How does a small helical protein hold on to a surface that is part oil and part water-loving? This site, on a bacterial carboxymuconolactone decarboxylase-like domain-containing protein, mixes hydrophobic side chains with polar and charged ones, all displayed on helices. A binder has to bury the first kind while leaving the others with acceptable partners.

The target sequence is: MKKKSGLPFSYNRFQEEFPEIEKQYDQLARKCHASGPLNEKTRRLIKLGMAIGSNSEGAIKSHTRRALALGITPKEIRHAVLLGLTTIGFPKMVAALNWAHEALEEGPIKHQRGD

The starting design, a 94-residue minibinder, is: SEEEEEIAKEMLKLADEIEEILKEIEEYLNKVKKMPEEEKEELRNAVKMLRNYVKSIREYPKGKFTKENLESAKAFKLIAELMLEFVKEQKKND

Modelled complex:
Amino acid sequence: MKKKSGLPFSYNRFQEEFPEIEKQYDQLARKCHASGPLNEKTRRLIKLGMAIGSNSEGAIKSHTRRALALGITPKEIRHAVLLGLTTIGFPKMVAALNWAHEALEEGPIKHQRGD
Amino acid sequence: SEEEEEIAKEMLKLADEIEEILKEIEEYLNKVKKMPEEEKEELRNAVKMLRNYVKSIREYPKGKFTKENLESAKAFKLIAELMLEFVKEQKKND
Repeated sequence: MKKKSGLPFSYNRFQEEFPEIEKQYDQLARKCHASGPLNEKTRRLIKLGMAIGSNSEGAIKSHTRRALALGITPKEIRHAVLLGLTTIGFPKMVAALNWAHEALEEGPIKHQRGD
Repeated sequence: SEEEEEIAKEMLKLADEIEEILKEIEEYLNKVKKMPEEEKEELRNAVKMLRNYVKSIREYPKGKFTKENLESAKAFKLIAELMLEFVKEQKKND
């Protein structure tokens, strides 16, 4: 049985099959984080907002758990989801809240990644 | 413990309150005339997702509810309330 790192299942398969490509994307993500003035909490909330806007279950769960690992509170995470209402509409926002809720129950991610 | 029982009681009360809001949303969706049927169906699917959440509360072990679970339920209730307000406003525009 393979252990998961807390990353989405499809990302773990990508990492296993294409490790050199994953490494280069990870490095790009780290440079994106490092190349501007926004502090880490702000950047993590923006990444969570992008995940909410994409309506991707894996991205929302992953970025929720990464936010928790930085000490961003569940109340702040739920507020980020609510802000999406007028951008993505009620059905997608309800799905996002449910996925964020599931990720909150899983707890903080054990290993931060570049993205 | 007594705190765990109080949290569970409040969780189940919130589940009932959410369900009542969902019933009212459905009643308004059946009455609103100018909303496109595709949009109505999307909102009905959102109601179904919220009902699944309510079901999850009712099936959850009562001693395992936490205060954070309570705050999450309040967030789901707020969403249901905003949705109800939205469909009521759409009915007024008929």

Structures and outcomes here are all computed rather than measured, so every verdict on binding is a prediction drawn from a modeled interface.

The binder's second helix lies along target P91, V94 and A95 and reaches H101. Its third helix covers target F90, M93, L97, N98 and H101, with a salt bridge to R78. Each mutant is made from the best design so far, the incumbent, and compared with it.

We begin with Y53D+E71R. Binder Y53 rests against target H101, while E71 only grazes target R78. The mutant ranks far worse, and no reliable bound arrangement emerges. Losing the ring beside the histidine could be responsible, as could bringing a positive charge near an arginine.

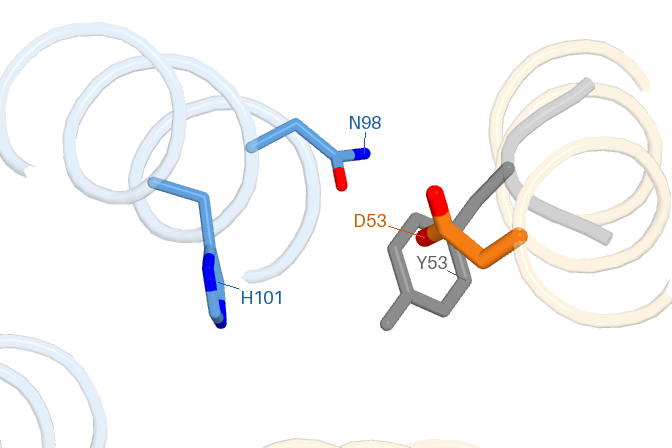
Y53D is shown near target N98 and H101, with the old side chain in gray, the new one in orange and target residues in blue. Only one of the repeated predictions is pictured each time, with dashes for its possible hydrogen bonds; the discussion ignores those that don't recur across predictions.

In A75I+L82I, both substitutions are on the third helix, where binder A75 brushes target R78 and L97 and binder L82 lies against target F90. This pair ranks far worse too, with no convincing complex. Isoleucine branches close to the backbone, which may be awkward at either position, but the two effects cannot be separated.

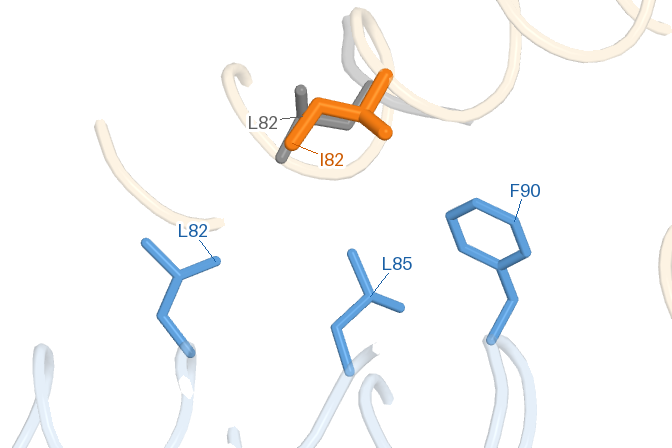
Binder L82I is shown with target L82, L85 and F90.

A46Y changes a binder alanine that sits against target P91 and V94. It ranks far worse and has no dependable placement. A methyl group that already reaches the target suggests a close approach, probably with too little room for tyrosine.

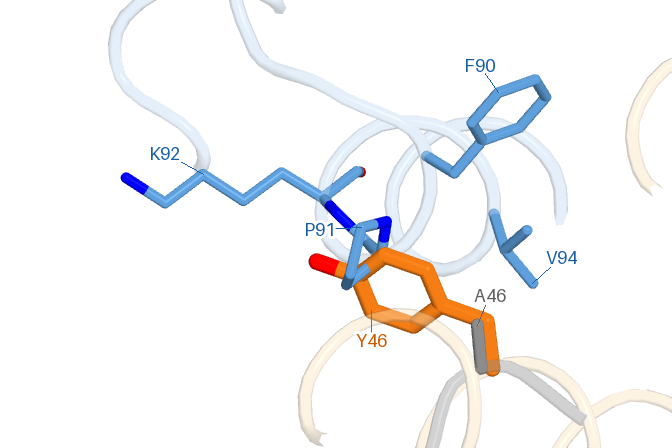
A46Y is overlaid on the earlier design's pose, with target F90, P91, K92 and V94.

One turn along, M49W replaces the binder methionine that covers target V94 and A95. Again the mutant ranks far worse, and the model cannot settle on a complex. Methionine is slender and flexible, whereas tryptophan's broad, rigid rings may be hard to fit against this stretch of helix.

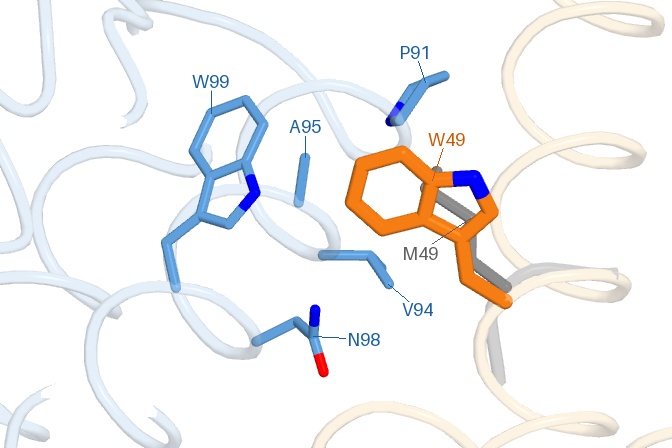
M49W is overlaid on the earlier design's pose, with target P91, V94, A95, N98 and W99.

A75F+F86I alters the binder alanine that skims target R78 and L97, along with a phenylalanine that meets target F90. The mutant ranks better and becomes the incumbent. F75 now lies firmly against R78 and L97, and I86 still reaches F90. Elsewhere, binder I79 picks up F90 and binder F76 loses target N98. The new ring plausibly fills spare space between the leucine and the arginine's hydrocarbon stem, although the gain belongs to the pair.

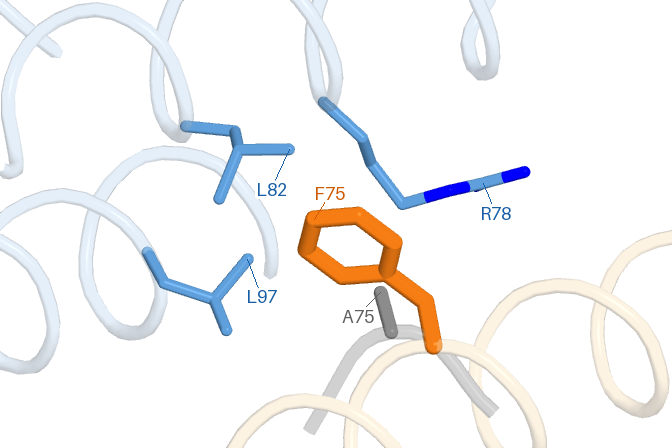
A75F is shown with target R78, L82 and L97.

Y53F+F75W removes the hydroxyl from the binder ring on target H101 and enlarges the one on target R78 and L97. It ranks far worse, leaving no trustworthy complex to inspect. Tryptophan may be too large at position 75, but the missing hydroxyl could also matter.

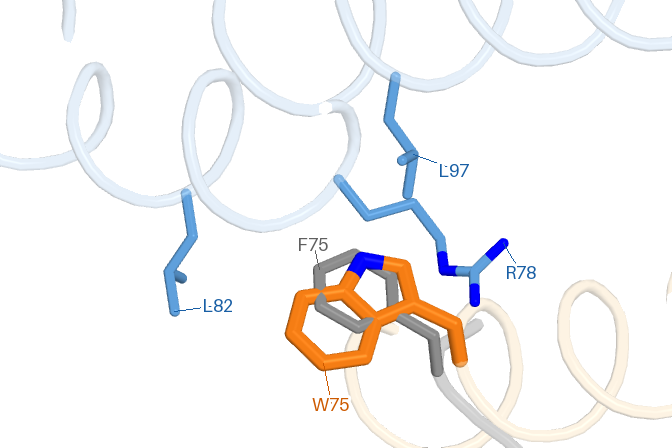
F75W, from Y53F+F75W, is shown with target R78, L82 and L97.

N69D+F75W combines the same change over target R78 and L97 with a substitution at binder N69, which only just reaches target E105. This mutant also ranks far worse and lacks a credible pose. The shared tryptophan becomes a stronger suspect, though it is never tested alone, and an aspartate near a glutamate could add repulsion of its own.

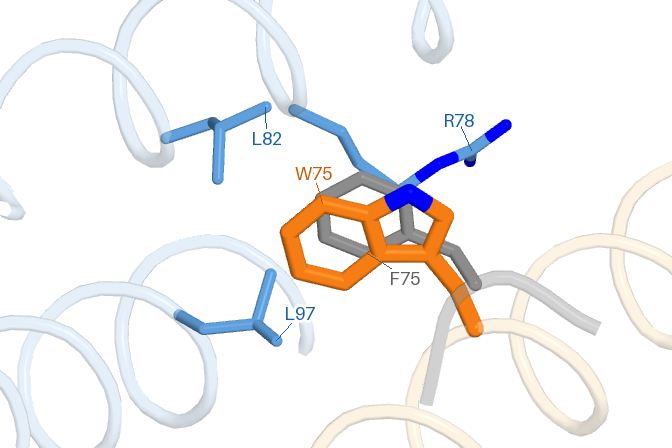
F75W, from N69D+F75W, is shown with target R78, L82 and L97.

Binder F76 spans target L97 and H101, and F76L replaces its ring with a smaller hydrophobic group. The result ranks far worse, with the binder's placement uncertain. Being greasy is apparently not enough here: a flat ring may be needed to cover the leucine and the histidine together.

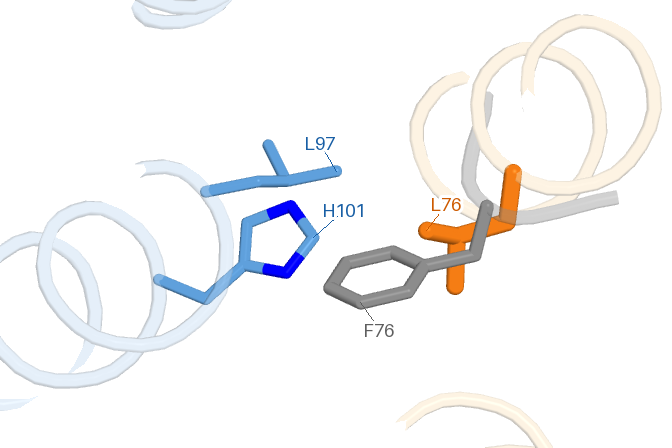
F76L is shown with target L97 and H101.

F76S puts a small polar residue in that same spot against target L97 and H101. It too ranks far worse. This time there is a complex to examine, and the serine hardly reaches either residue. Binder N69 gains a hydrogen bond to target E105, while binder S72 gains one to target R78 and settles against H101. These additions seem a poor exchange for the surface the ring buries.

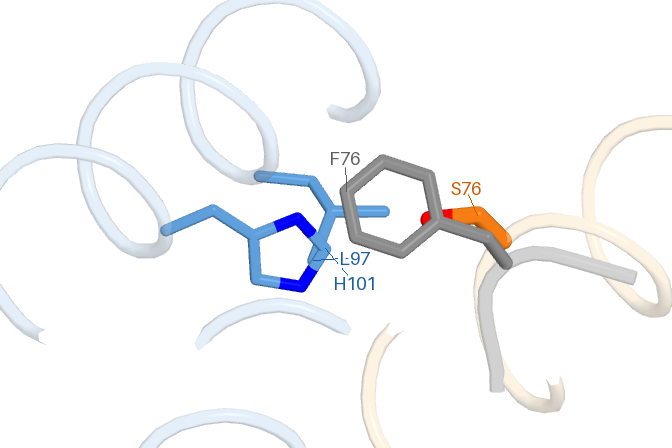
F76S is shown with target L97 and H101.

M49N+F76M changes the binder's cover for target V94 and A95 and its ring on target L97 and H101. The combination ranks far worse and yields no reliable pose. Asparagine is a poor chemical match for valine and alanine, but losing F76 could be enough by itself, given the single substitutions there.

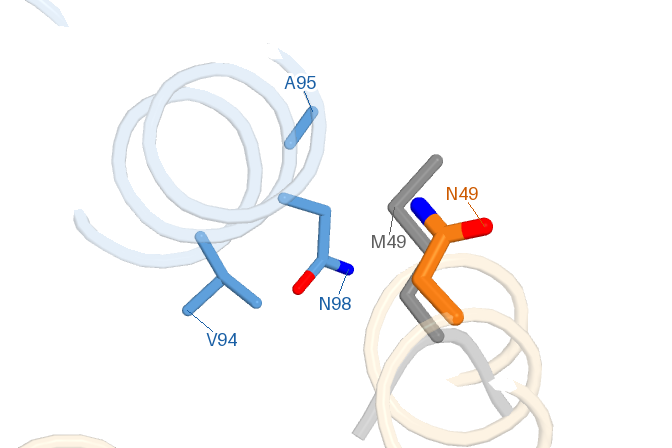
M49N is shown with target V94, A95 and N98.

I79V trims one carbon from a binder residue nestled among target F90, M93 and L97. The mutant ranks about level with the incumbent, which stays. Valine keeps the same partners, suggesting that a slightly smaller branched side chain fills this hydrophobic spot adequately.

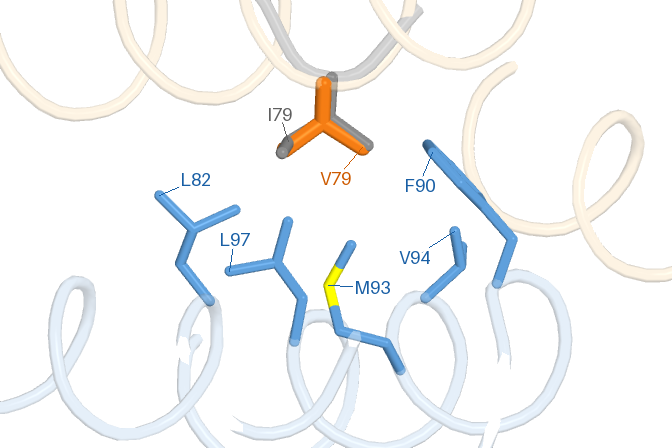
I79V is shown with target L82, F90, M93, V94 and L97.

In the incumbent, binder S72 hydrogen-bonds to target H101, and F76 lies on that histidine and L97. S72D+F76A changes both and ranks far worse, without a convincing bound structure. Alanine cannot supply the ring's surface, so the result says little about the aspartate.

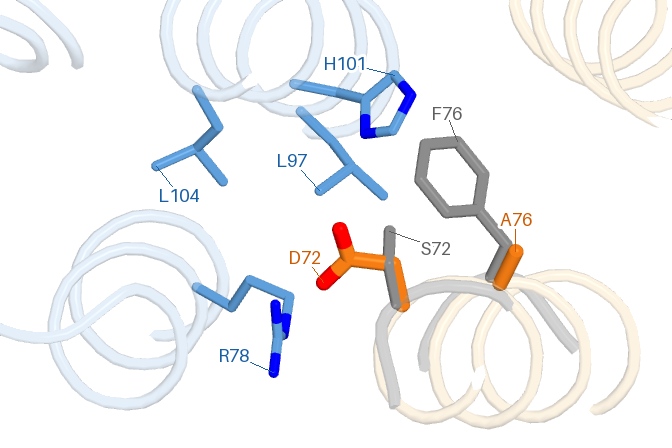
S72D+F76A is overlaid on the earlier design's pose, with target R78, L97, H101 and L104.

L78F concerns a binder leucine that makes no consistent contact with the target. It ranks better, and the incumbent now carries F78. The new ring reaches target L82, probably extending the buried hydrophobic surface at the edge of the interface. Because this substitution comes alone, the improvement can be assigned to it.

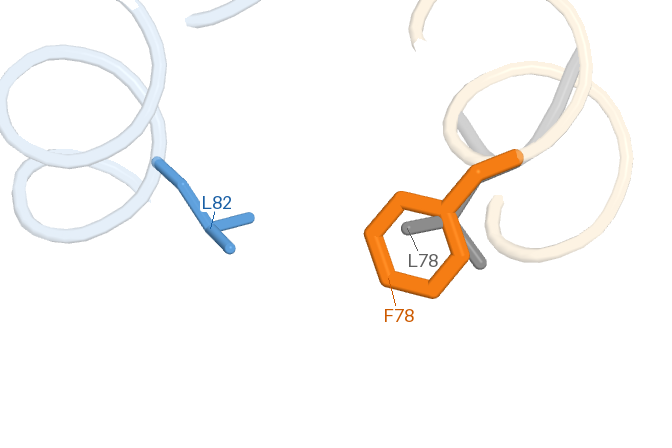
Binder L78F is shown with target L82.

I79M+L82W alters binder I79, which touches target F90, M93 and L97, and binder L82, which also leans on F90. The mutant ranks far worse, and its docking is unresolved. A longer chain beside a much bulkier ring may crowd the region around F90, though either might be the main cause.

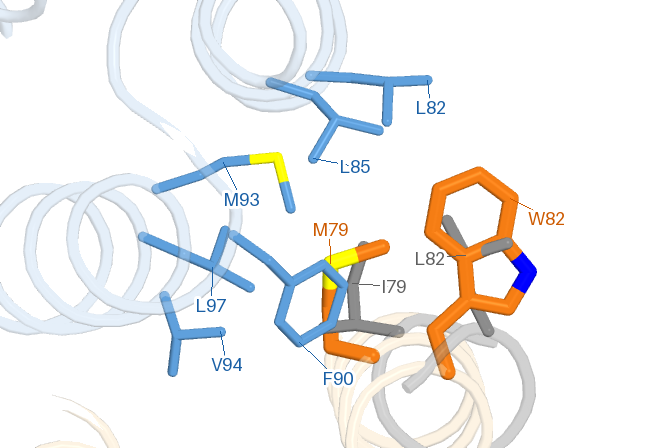
Binder I79M+L82W is shown with target L82, L85, F90, M93, V94 and L97.

Y53A+F75Y removes the binder ring on target H101 and adds a hydroxyl to the one on target R78 and L97. It ranks far worse. Y75 keeps both partners and adds a hydrogen bond to the backbone of R78, whereas A53 merely brushes target N98. The lost packing on H101 is the more visible explanation, but a cost from burying the new hydroxyl cannot be excluded.

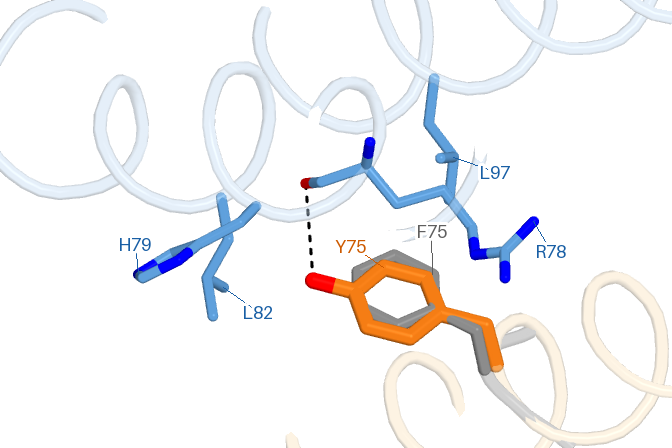
F75Y is shown with target R78, H79, L82 and L97.

M49I+I86F changes the binder methionine on target V94 and A95 and restores the original phenylalanine at position 86, where isoleucine has been touching target F90. This mutant ranks better and takes over as incumbent. I49 holds V94 and A95 and also reaches target N98. F86 meets F90, while binder I79 loses that contact. A compact hydrophobic branch may fit well at 49, and ring-on-ring packing may help at 86, but neither is isolated.

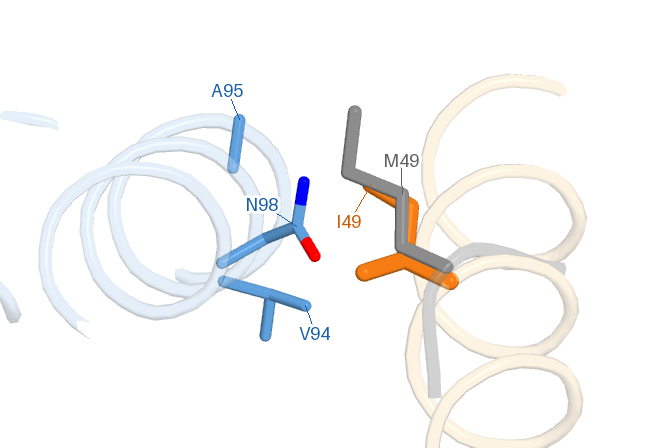
M49I is shown with target V94, A95 and N98.

Binder E68 rests on target P74 and forms the salt bridge to R78. E68Y+F76V replaces it together with the ring on target L97 and H101, and ranks far worse. Y68 keeps P74 but has no charge to offer R78, and V76 scarcely reaches its former partners. Binder S72 moves its hydrogen bond from H101 to R78, Y53 loses H101, and I79 loses L97. The damage appears to spread across the interface, so the salt bridge's share is unclear.

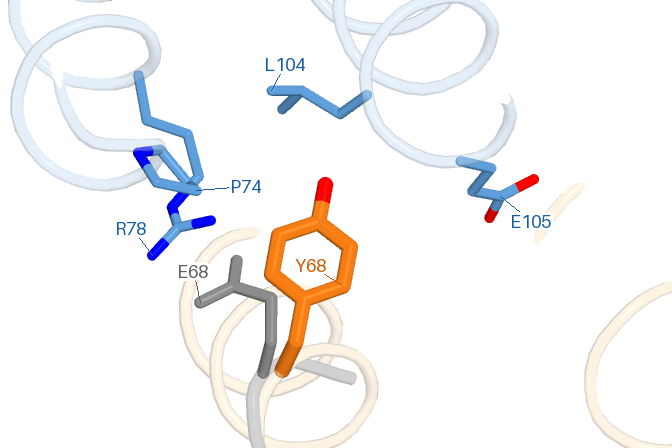
E68Y is shown with target P74, R78, L104 and E105.

E68D shortens the acidic binder residue that meets target P74 and R78. Its rank is essentially unchanged, and the incumbent keeps glutamate. Aspartate preserves both the packing and the salt bridge, so either length of acid seems able to reach the arginine.

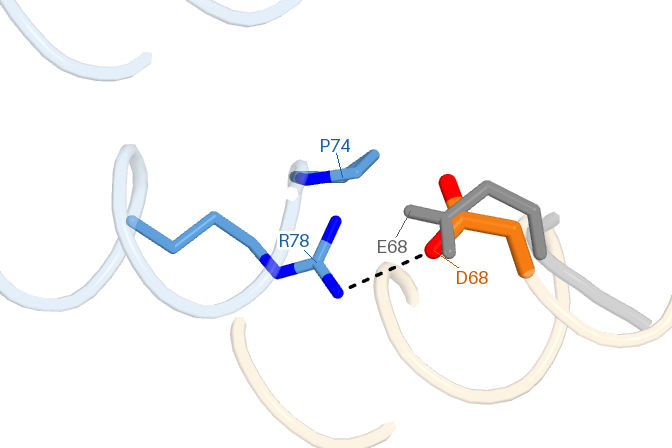
E68D is shown with target P74 and R78.

The best design overall carries M49I+A75F+L78F, with position 86 back to phenylalanine. It ranks far better than the start, and its interface is predicted with confidence.

Its sequence is: SEEEEEIAKEMLKLADEIEEILKEIEEYLNKVKKMPEEEKEELRNAVKILRNYVKSIREYPKGKFTKENLESAKFFKFIAELMLEFVKEQKKND

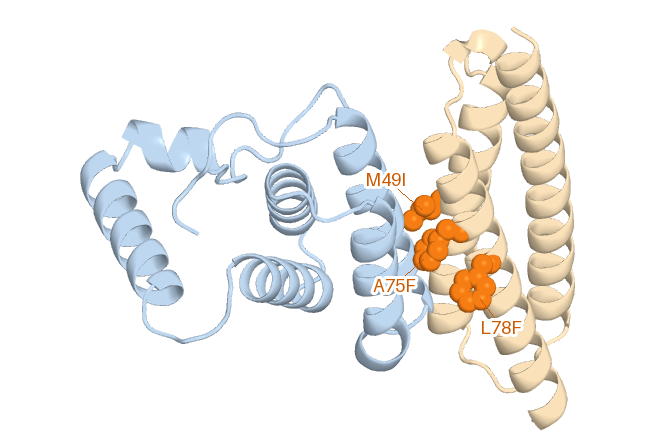
The whole final complex is shown with the target in pale blue, the binder in pale orange and the side chains that differ from the start as orange spheres.

For this target, the predictions favor closely fitted hydrophobic packing from two binder helices. The clearest requirement is phenylalanine at binder position 76, across target L97 and H101: every mutant that replaces it ranks far worse, even with added hydrogen bonds nearby. Phenylalanine at 78 helps by reaching target L82, and phenylalanine at 75, against target R78 and L97, is supported as part of a pair.

Along target P91, V94 and A95, the models favor a small residue at binder 46 and a medium-sized hydrophobic one at 49, with isoleucine in the best design. Isoleucine or valine serves at binder 79, and binder L82, M83 and F86 cover target F90. Binder Y53 and S72 are worth keeping beside target H101, though neither is changed alone, and either acid at binder 68 can pair with target R78.

The things to avoid are large rings at binder 46 and 49, probably tryptophan at 75, and any loss of the ring at 76. Extra bulk is predicted to pay only where the target leaves room for it.